The target is the co-chaperone DjlA N-terminal domain-containing protein from Gammaproteobacteria, or possibly one domain of it.

Target sequence: MTIDDLIDEVIDFASGKHEKCMVIMINCITLISDKVPEVGERALEVAVKFWIEESADSTALDKARVQCWDYLNAYSASTNIKDAKYCALRAVICVLYADFKGEDTDETLEFFMKMFELIYKDTDKMINELLLIIEGFKTQIN

Starting minibinder sequence: MKRPSLRKIVDVIAEDAEELARQLEENDGFAVAEFFDEESGIRYHVDVLIKPSEDDPDELILKLLVMPEPPSRPFVYTEEDPEIDEALEILLSA

A model of the two together, with the target as the first chain:
């Protein structure tokens, strides 16, 4: 199974719906949660409230996103993709945009998966762990 | 919010040619950059992906994800953009 196959599987399961892809991506971030800095953990809590619980609004999501970019800027890390911590935070940022063109969801997932590739180094291990998350999610939704 | 010009984005990020080339080489066609749009006053974070085409492995394709810092939606640029081939040439010759 390739990364492209994994993206296709997520899109098929989500029926092309952006909010379903965001929920799946939030679950995938649990695999790298030990790399996520505190600002990203707080932002992820807001993302859960926005995408899953529907108890936060887009203003809360926007504020969390700006705080994540501010963190990267403060460490002069906005162009640093060598450190796993900054890659993990960039993966979190992918779920912090409330407004997206639905036709761009495939590419959003591709760029999101790229952060995991940079963290894992071992692409086969990455795909196997992500697939377990996706298959577990499918089992919950009948 | 107004979609930024693809040509304008690529012209700006190509100015840091050594860093762009280094990241593309180190990360198998993937790089990140910043684009400050002076007209709008908006800073964007740009992810660049250059990879072989599925249809023709001797051909490269370009994708961009352009993420604004202020409240706005991200923009994605792909082969459907009429300027994408020119943008790719600019990035490769940087």
């Amino acid at each position: 199974m390739t990364i492209d196959d994994l993206i296709d599987e997520v899109i098929d399961f989500a029926s092309g719906k952006h909010e379903k892809c965001m929920v799946i991506m939030i679950n995938c971030i649990t695999l790298i949660s030990d790399k996520v800095p505190e600002v990203g953990e707080r932002a992820l809590e807001v993302a859960v409230k926005f995408w899953i619980e529907e108890s936060a609004d887009s203003t809360a999501l926007d504020k969390a996103r700006v705080q994540c970019w501010d963190y990267l800027n403060a460490y002069s890390a906005s162009t640093n993709i060598k450190d796993a911590k900054y890659c993990a935070l960039r993966a979190v940022i992918c779920v912090l945009y409330a407004d997206f063109k639905g036709e761009d969801t495939d590419e959003t997932l591709e760029f999101f998966m790229k952060m995991f590739e940079l963290i894992y180094k071992d692409t086969d291990k990455m795909i196997n762990e992500l697939l377990l998350i996706i298959e577990g999610f499918k089992t919950q939704i009948n | 919010m107004k979609r930024p010009s693809l040509r304008k984005i690529v012209d700006v990020i190509a100015e840091d040619a050594e860093e762009l080339a280094r990241q593309l080489e180190e990360n198998d066609g993937f790089a990140v950059a910043e684009f400050f749009d002076e007209e709008s006053g908006i800073r964007y974070h740009v992810d660049v992906l250059i990879k072989p085409s599925e249809d023709d492995p001797d051909e490269l394709i370009l994708k961009l994800l352009v993420m604004p810092e202020p409240p706005s939606r991200p923009f994605v640029y792909t082969e459907e953009d009429p300027e994408i081939d020119e943008a790719l040439e600019i990035l490769l010759s940087a």

All structures and binding effects here are model predictions, and experiments might show otherwise.

The first round mutates S to F at binder position 72, and the variant is predicted to bind far worse than the starting design. Both side chains only graze the target's R65 and Y97, so the ring adds bulk to this loop without finding a partner. Nearby, the binder's P68 stops packing on Y97. A disturbed loop may be responsible, though the contacts hardly explain so large a loss. The start remains the working design.

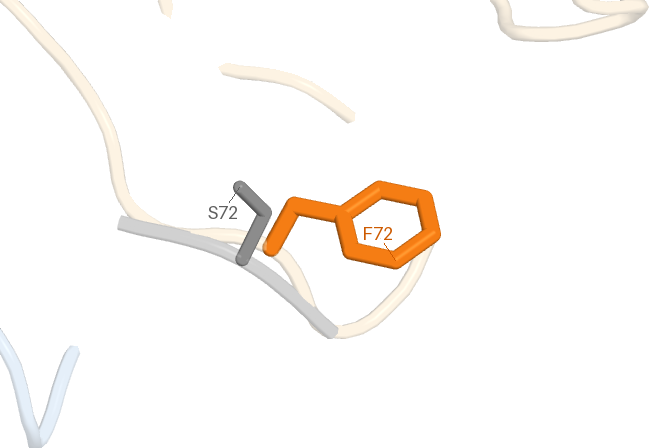
S to F at position 72, with no target residue near enough to draw; close-ups show the old side chain in gray, the new in orange and target residues in blue. The close-ups each come from a single predicted structure, whose polar contacts are dashed; the text counts only contacts that most of the models share.

For P to V at position 74, in the same loop, the model expects binding to fall. Proline rests against the target's Y97 and F100, whereas valine reaches only Y97. The proline ring probably both fits this aromatic patch and stiffens the loop, and it is retained.

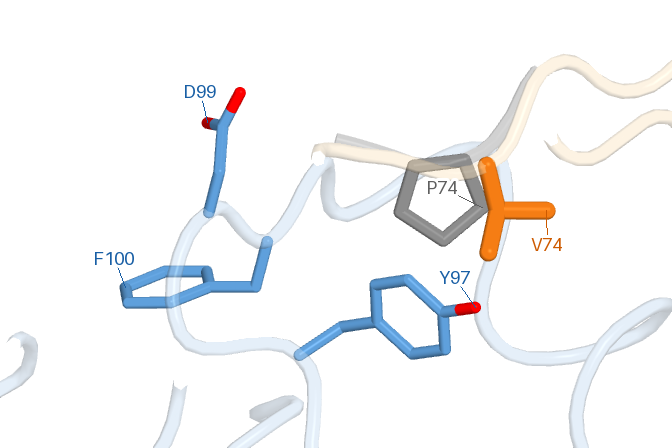
P to V at position 74, with the target's Y97, D99 and F100.

With P to H at position 71, the binder gains predicted affinity. Proline packs on the target's D62, while histidine merely brushes R65. The larger change is at the binder's E69, which gains a salt bridge to R65 and a hydrogen bond to Y97, as its neighbour P68 lets go of Y97. Removing the proline may allow the loop to settle differently. H71 enters the working design.

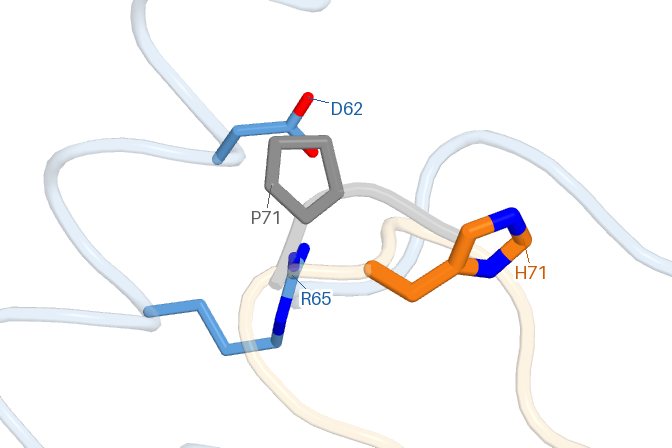
P to H at position 71, with the target's D62 and R65.

Placing H to Q at position 45 in the working design shifts predicted binding unfavorably. Both residues pack from the second strand onto the target's W69, but a flat imidazole may suit tryptophan better than a flexible amide does. The binder's E69 also loses its new contacts with R65 and Y97. Histidine stays.

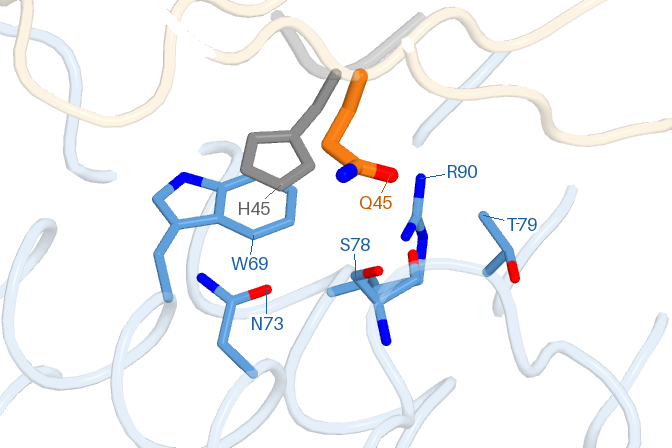
H to Q at position 45, with target residues including W69, N73 and R90.

With M to V at position 67, the binder is predicted to bind worse. Methionine extends from the third strand to both W69 and Y97 of the target, and the shorter, branched valine keeps only W69. This suggests that reach matters more than hydrophobicity alone, and the mutation is dropped.

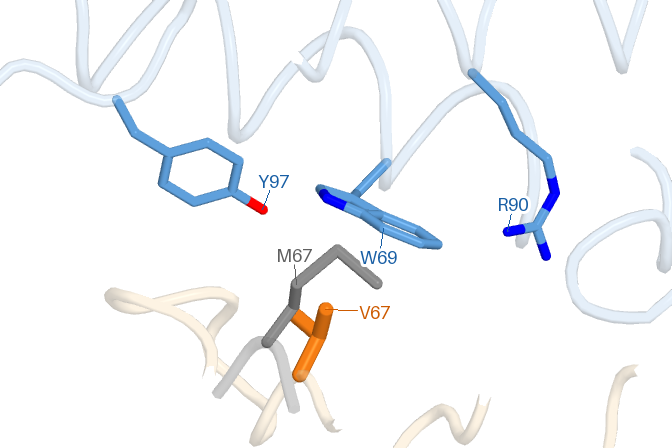
M to V at position 67, with the target's W69, R90 and Y97.

The model suggests that F to L at position 30 leaves affinity about where it was. From the first strand, phenylalanine lies against a largely hydrophobic target patch of I81, F111, K114, M115 and L118. Leucine covers all but M115, which seems sufficient. The binder's E69 loses its salt bridge here too, so that pairing appears dispensable. The working design keeps F30.

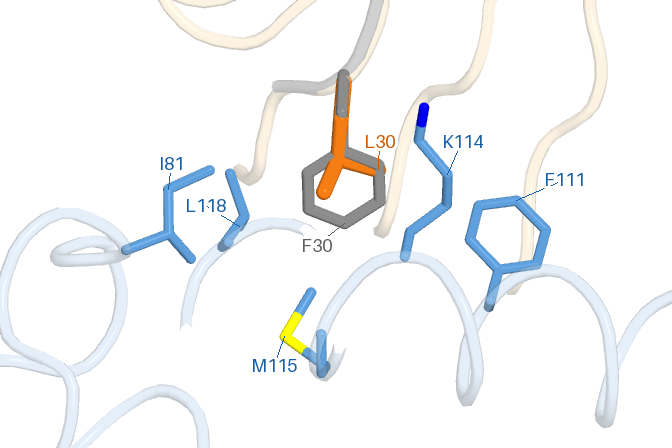
F to L at position 30, with the target's I81, F111, K114, M115 and L118.

Next to the working design, the variant with R to Q at position 73 is predicted to bind better. Either loop residue packs on the target's D99. Glutamine removes a positive charge near the target's K101, although that repulsion, seen in the starting design, was no longer evident before this round. Elsewhere, the binder's Q23 gains a hydrogen bond to the T79 backbone and packing on I81, and its E34 packs on S78, while its E69 loses the salt bridge. The cause of the gain is uncertain, but Q73 is carried forward with H71.

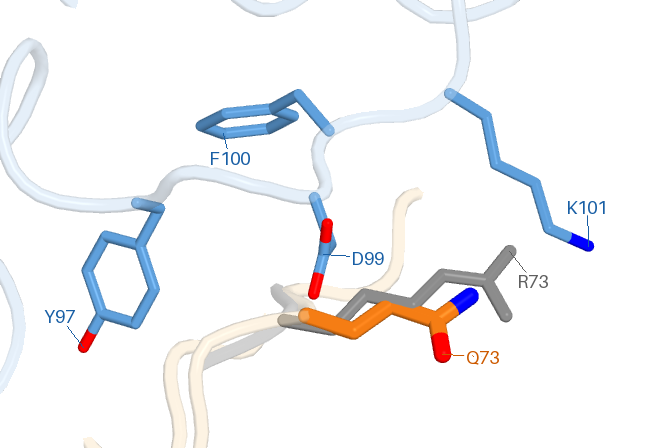
R to Q at position 73, with the target's Y97, D99, F100 and K101.

For E to S at position 54, binding is expected to hold. This loop glutamate sits near the target's like-charged D4, and serine makes no lasting contact. Any repulsion relieved is presumably weak, and the mutation is not adopted.

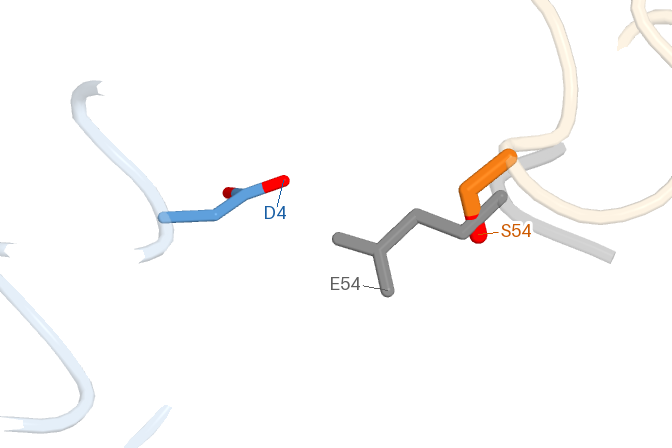
E to S at position 54, with the target's D4.

F to L at position 30, now tested alongside Q73, keeps roughly the same predicted affinity. Leucine holds the target's I81, F111 and L118 but misses M115 and K114, the latter being picked up by the binder's L49. The patch again seems content with a smaller hydrophobic residue, and F30 remains.

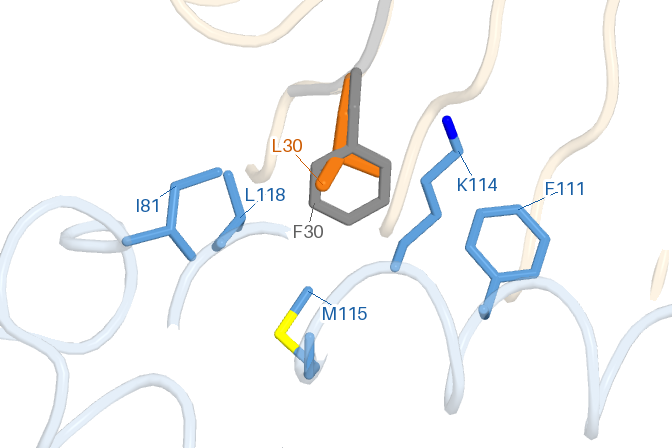
F to L at position 30, with the target patch of I81, F111, K114, M115 and L118.

Introducing M to R at position 67 leaves modelled binding essentially unchanged. Like methionine, arginine packs on the target's W69 and Y97, though it brings a positive charge close to R90. Its long side chain apparently does the same job, which supports the reading that valine lacks reach. Methionine is kept.

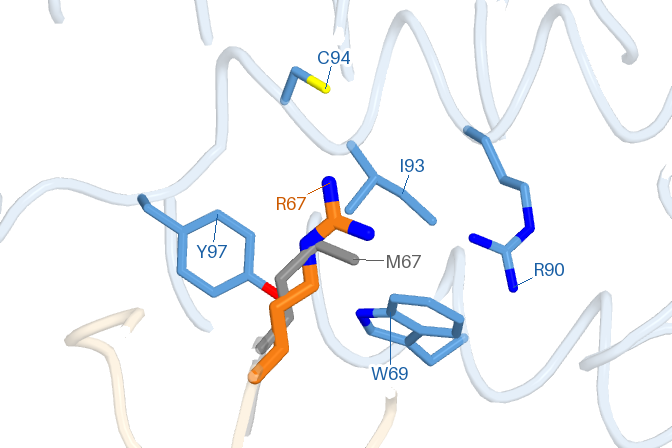
M to R at position 67, with target residues including W69, R90 and Y97.

With E to P at position 54, the binder is expected to bind about the same. Proline, like serine, removes the charge near the target's D4 and forms no stable contact of its own. This loop position seems to contribute little, and the working design is unchanged.

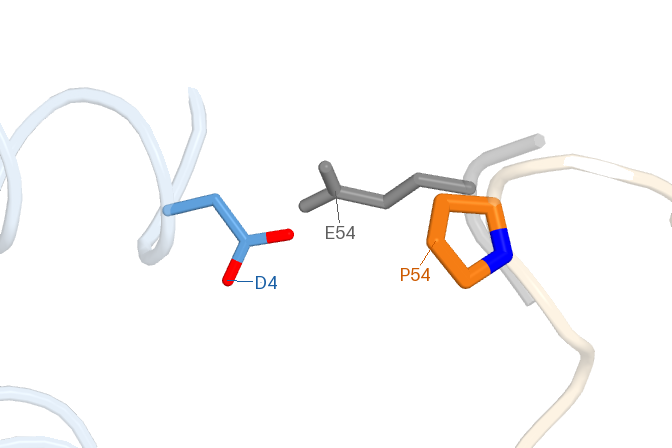
E to P at position 54, beside the target's D4.

The model suggests that K to V at position 51 lowers affinity. The lysine, on the second strand, forms salt bridges with the target's D4 and E110. Valine is short and uncharged and scarcely reaches E110, so lost charge pairing is the likely cost. K51 stays.

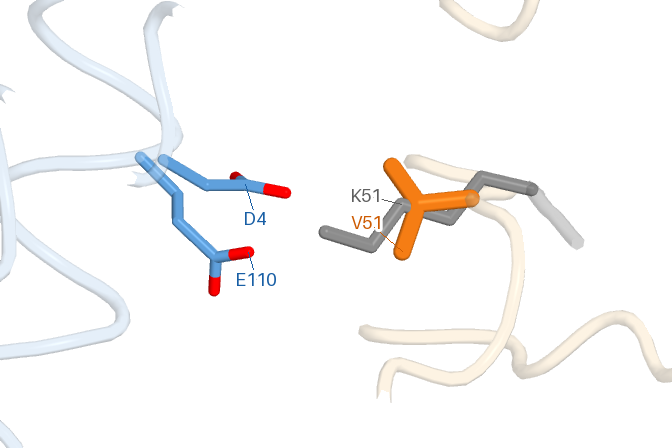
K to V at position 51, with the target's D4 and E110.

Compared with the working design, the variant with L to N at position 49 is predicted to bind far worse. Leucine, also on the second strand, packs on the target's E110 and F111, and asparagine retains only F111. A polar amide against that ring probably gives up water without gaining a hydrogen bond in return. The mutation is discarded.

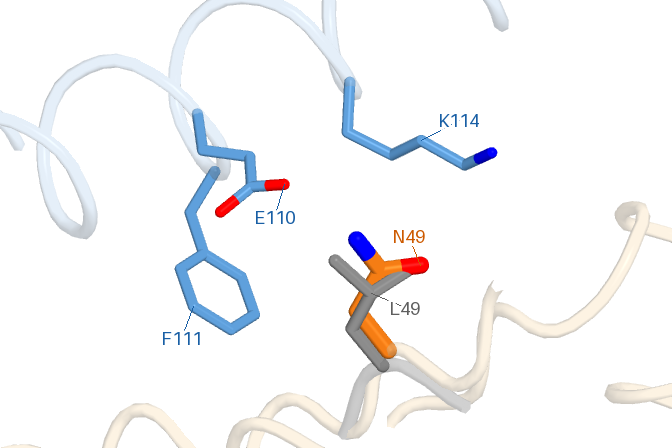
L to N at position 49, with the target's E110, F111 and K114.

For L to R at position 49, the model expects binding to fall. Arginine makes a salt bridge with the target's E110 but abandons F111, and the binder's N27 and F30 come away from L118. The charge pair may explain why it fares less badly than asparagine, yet both results point to a need for nonpolar packing. Leucine is retained.

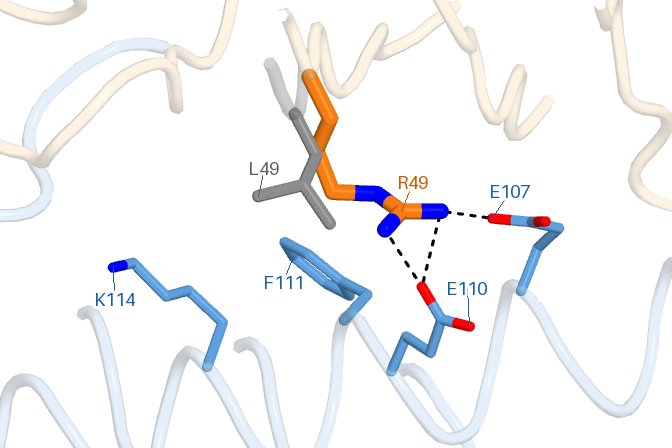
L to R at position 49, with the target's E107, E110, F111 and K114.

With M to S at position 67, the binder loses much of its predicted affinity. Serine makes only glancing contact with the target's W69 and Y97, where methionine packs on both. The predictions here form a consistent series: arginine reaches both rings and holds, valine loses Y97 and declines, and serine loses both and declines sharply. M67 stays.

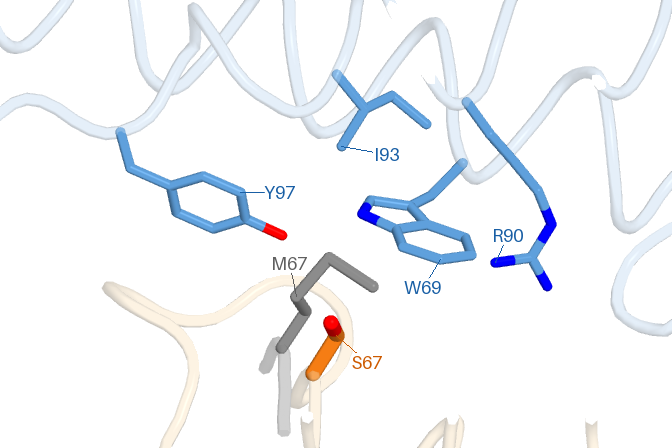
M to S at position 67, with the target's W69, R90, I93 and Y97.

Placing K to T at position 63 in the working design shifts predicted binding strongly for the worse. Threonine still packs from the third strand on the target's E107 and F111, but lysine's salt bridges to E107 and E110 are gone. Packing alone appears insufficient at this acidic spot, and the lysine is kept.

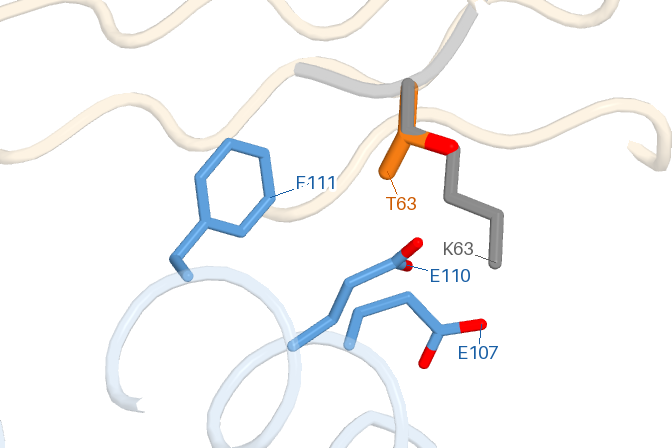
K to T at position 63, with the target's E107, E110 and F111.

With V to I at position 48, computed binding is about the same. Both second-strand residues are only marginally in contact with the target's F111, so the added carbon offers little. The binder's Q23 loses T79 and I81 without evident cost, which cautions against crediting those contacts for the gain from Q73. Valine remains.

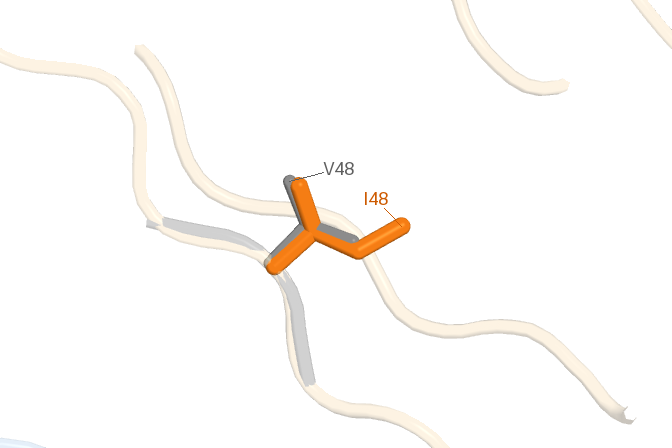
V to I at position 48, with no target residue near enough to draw.

The model suggests that K to R at position 63 leaves affinity close to its previous level. Arginine gives up the target's E107 but keeps the salt bridge to E110 and the packing on F111. Set beside threonine, this implies that a long, positive side chain reaching E110 is what counts. The mutation is not adopted.

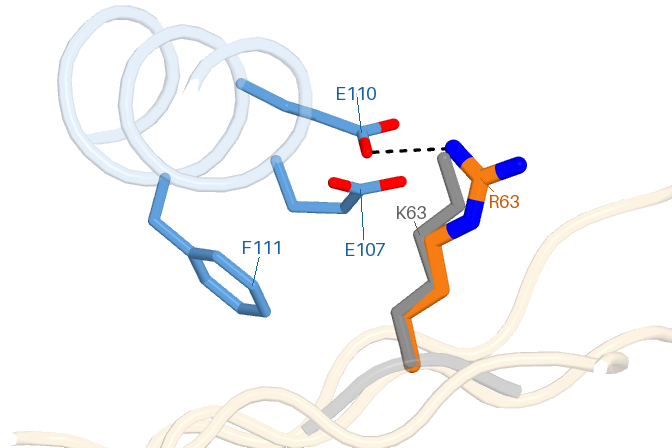
K to R at position 63, with the target's E107, E110 and F111.

The best design overall carries P to H at position 71 and R to Q at position 73. It is predicted to bind far better than the start, and the model is confident in its interface.

Final sequence: MKRPSLRKIVDVIAEDAEELARQLEENDGFAVAEFFDEESGIRYHVDVLIKPSEDDPDELILKLLVMPEPHSQPFVYTEEDPEIDEALEILLSA

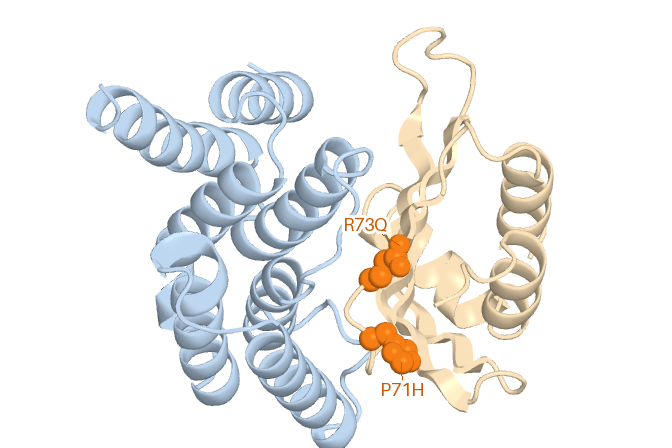
The final complex, with the target in pale blue, the binder in pale orange and the side chains that differ from the start as orange spheres.

Against this target, the predictions favor a binder whose strands cover the exposed aromatic residues and answer the neighbouring acids with positive charge. Binder position 49 needs a nonpolar side chain such as leucine on the target's F111, and position 67 needs a long one, methionine or arginine, spanning W69 and Y97. Histidine is preferred to glutamine at position 45 against W69, and either phenylalanine or leucine serves at position 30 on the patch around I81 and L118. Positions 51 and 63 should present long, basic side chains toward E110, with lysine at 51 and lysine or arginine at 63.

In the binder loop beside the target's R65 and Y97 to F100, the predictions favor histidine at 71, glutamine at 73 and proline at 74, while positions 48 and 54 elsewhere tolerate the changes tested. The substitutions to avoid are a bulky ring at 72, polar residues at 49, short side chains at 67 and loss of the positive charge at 51 or 63.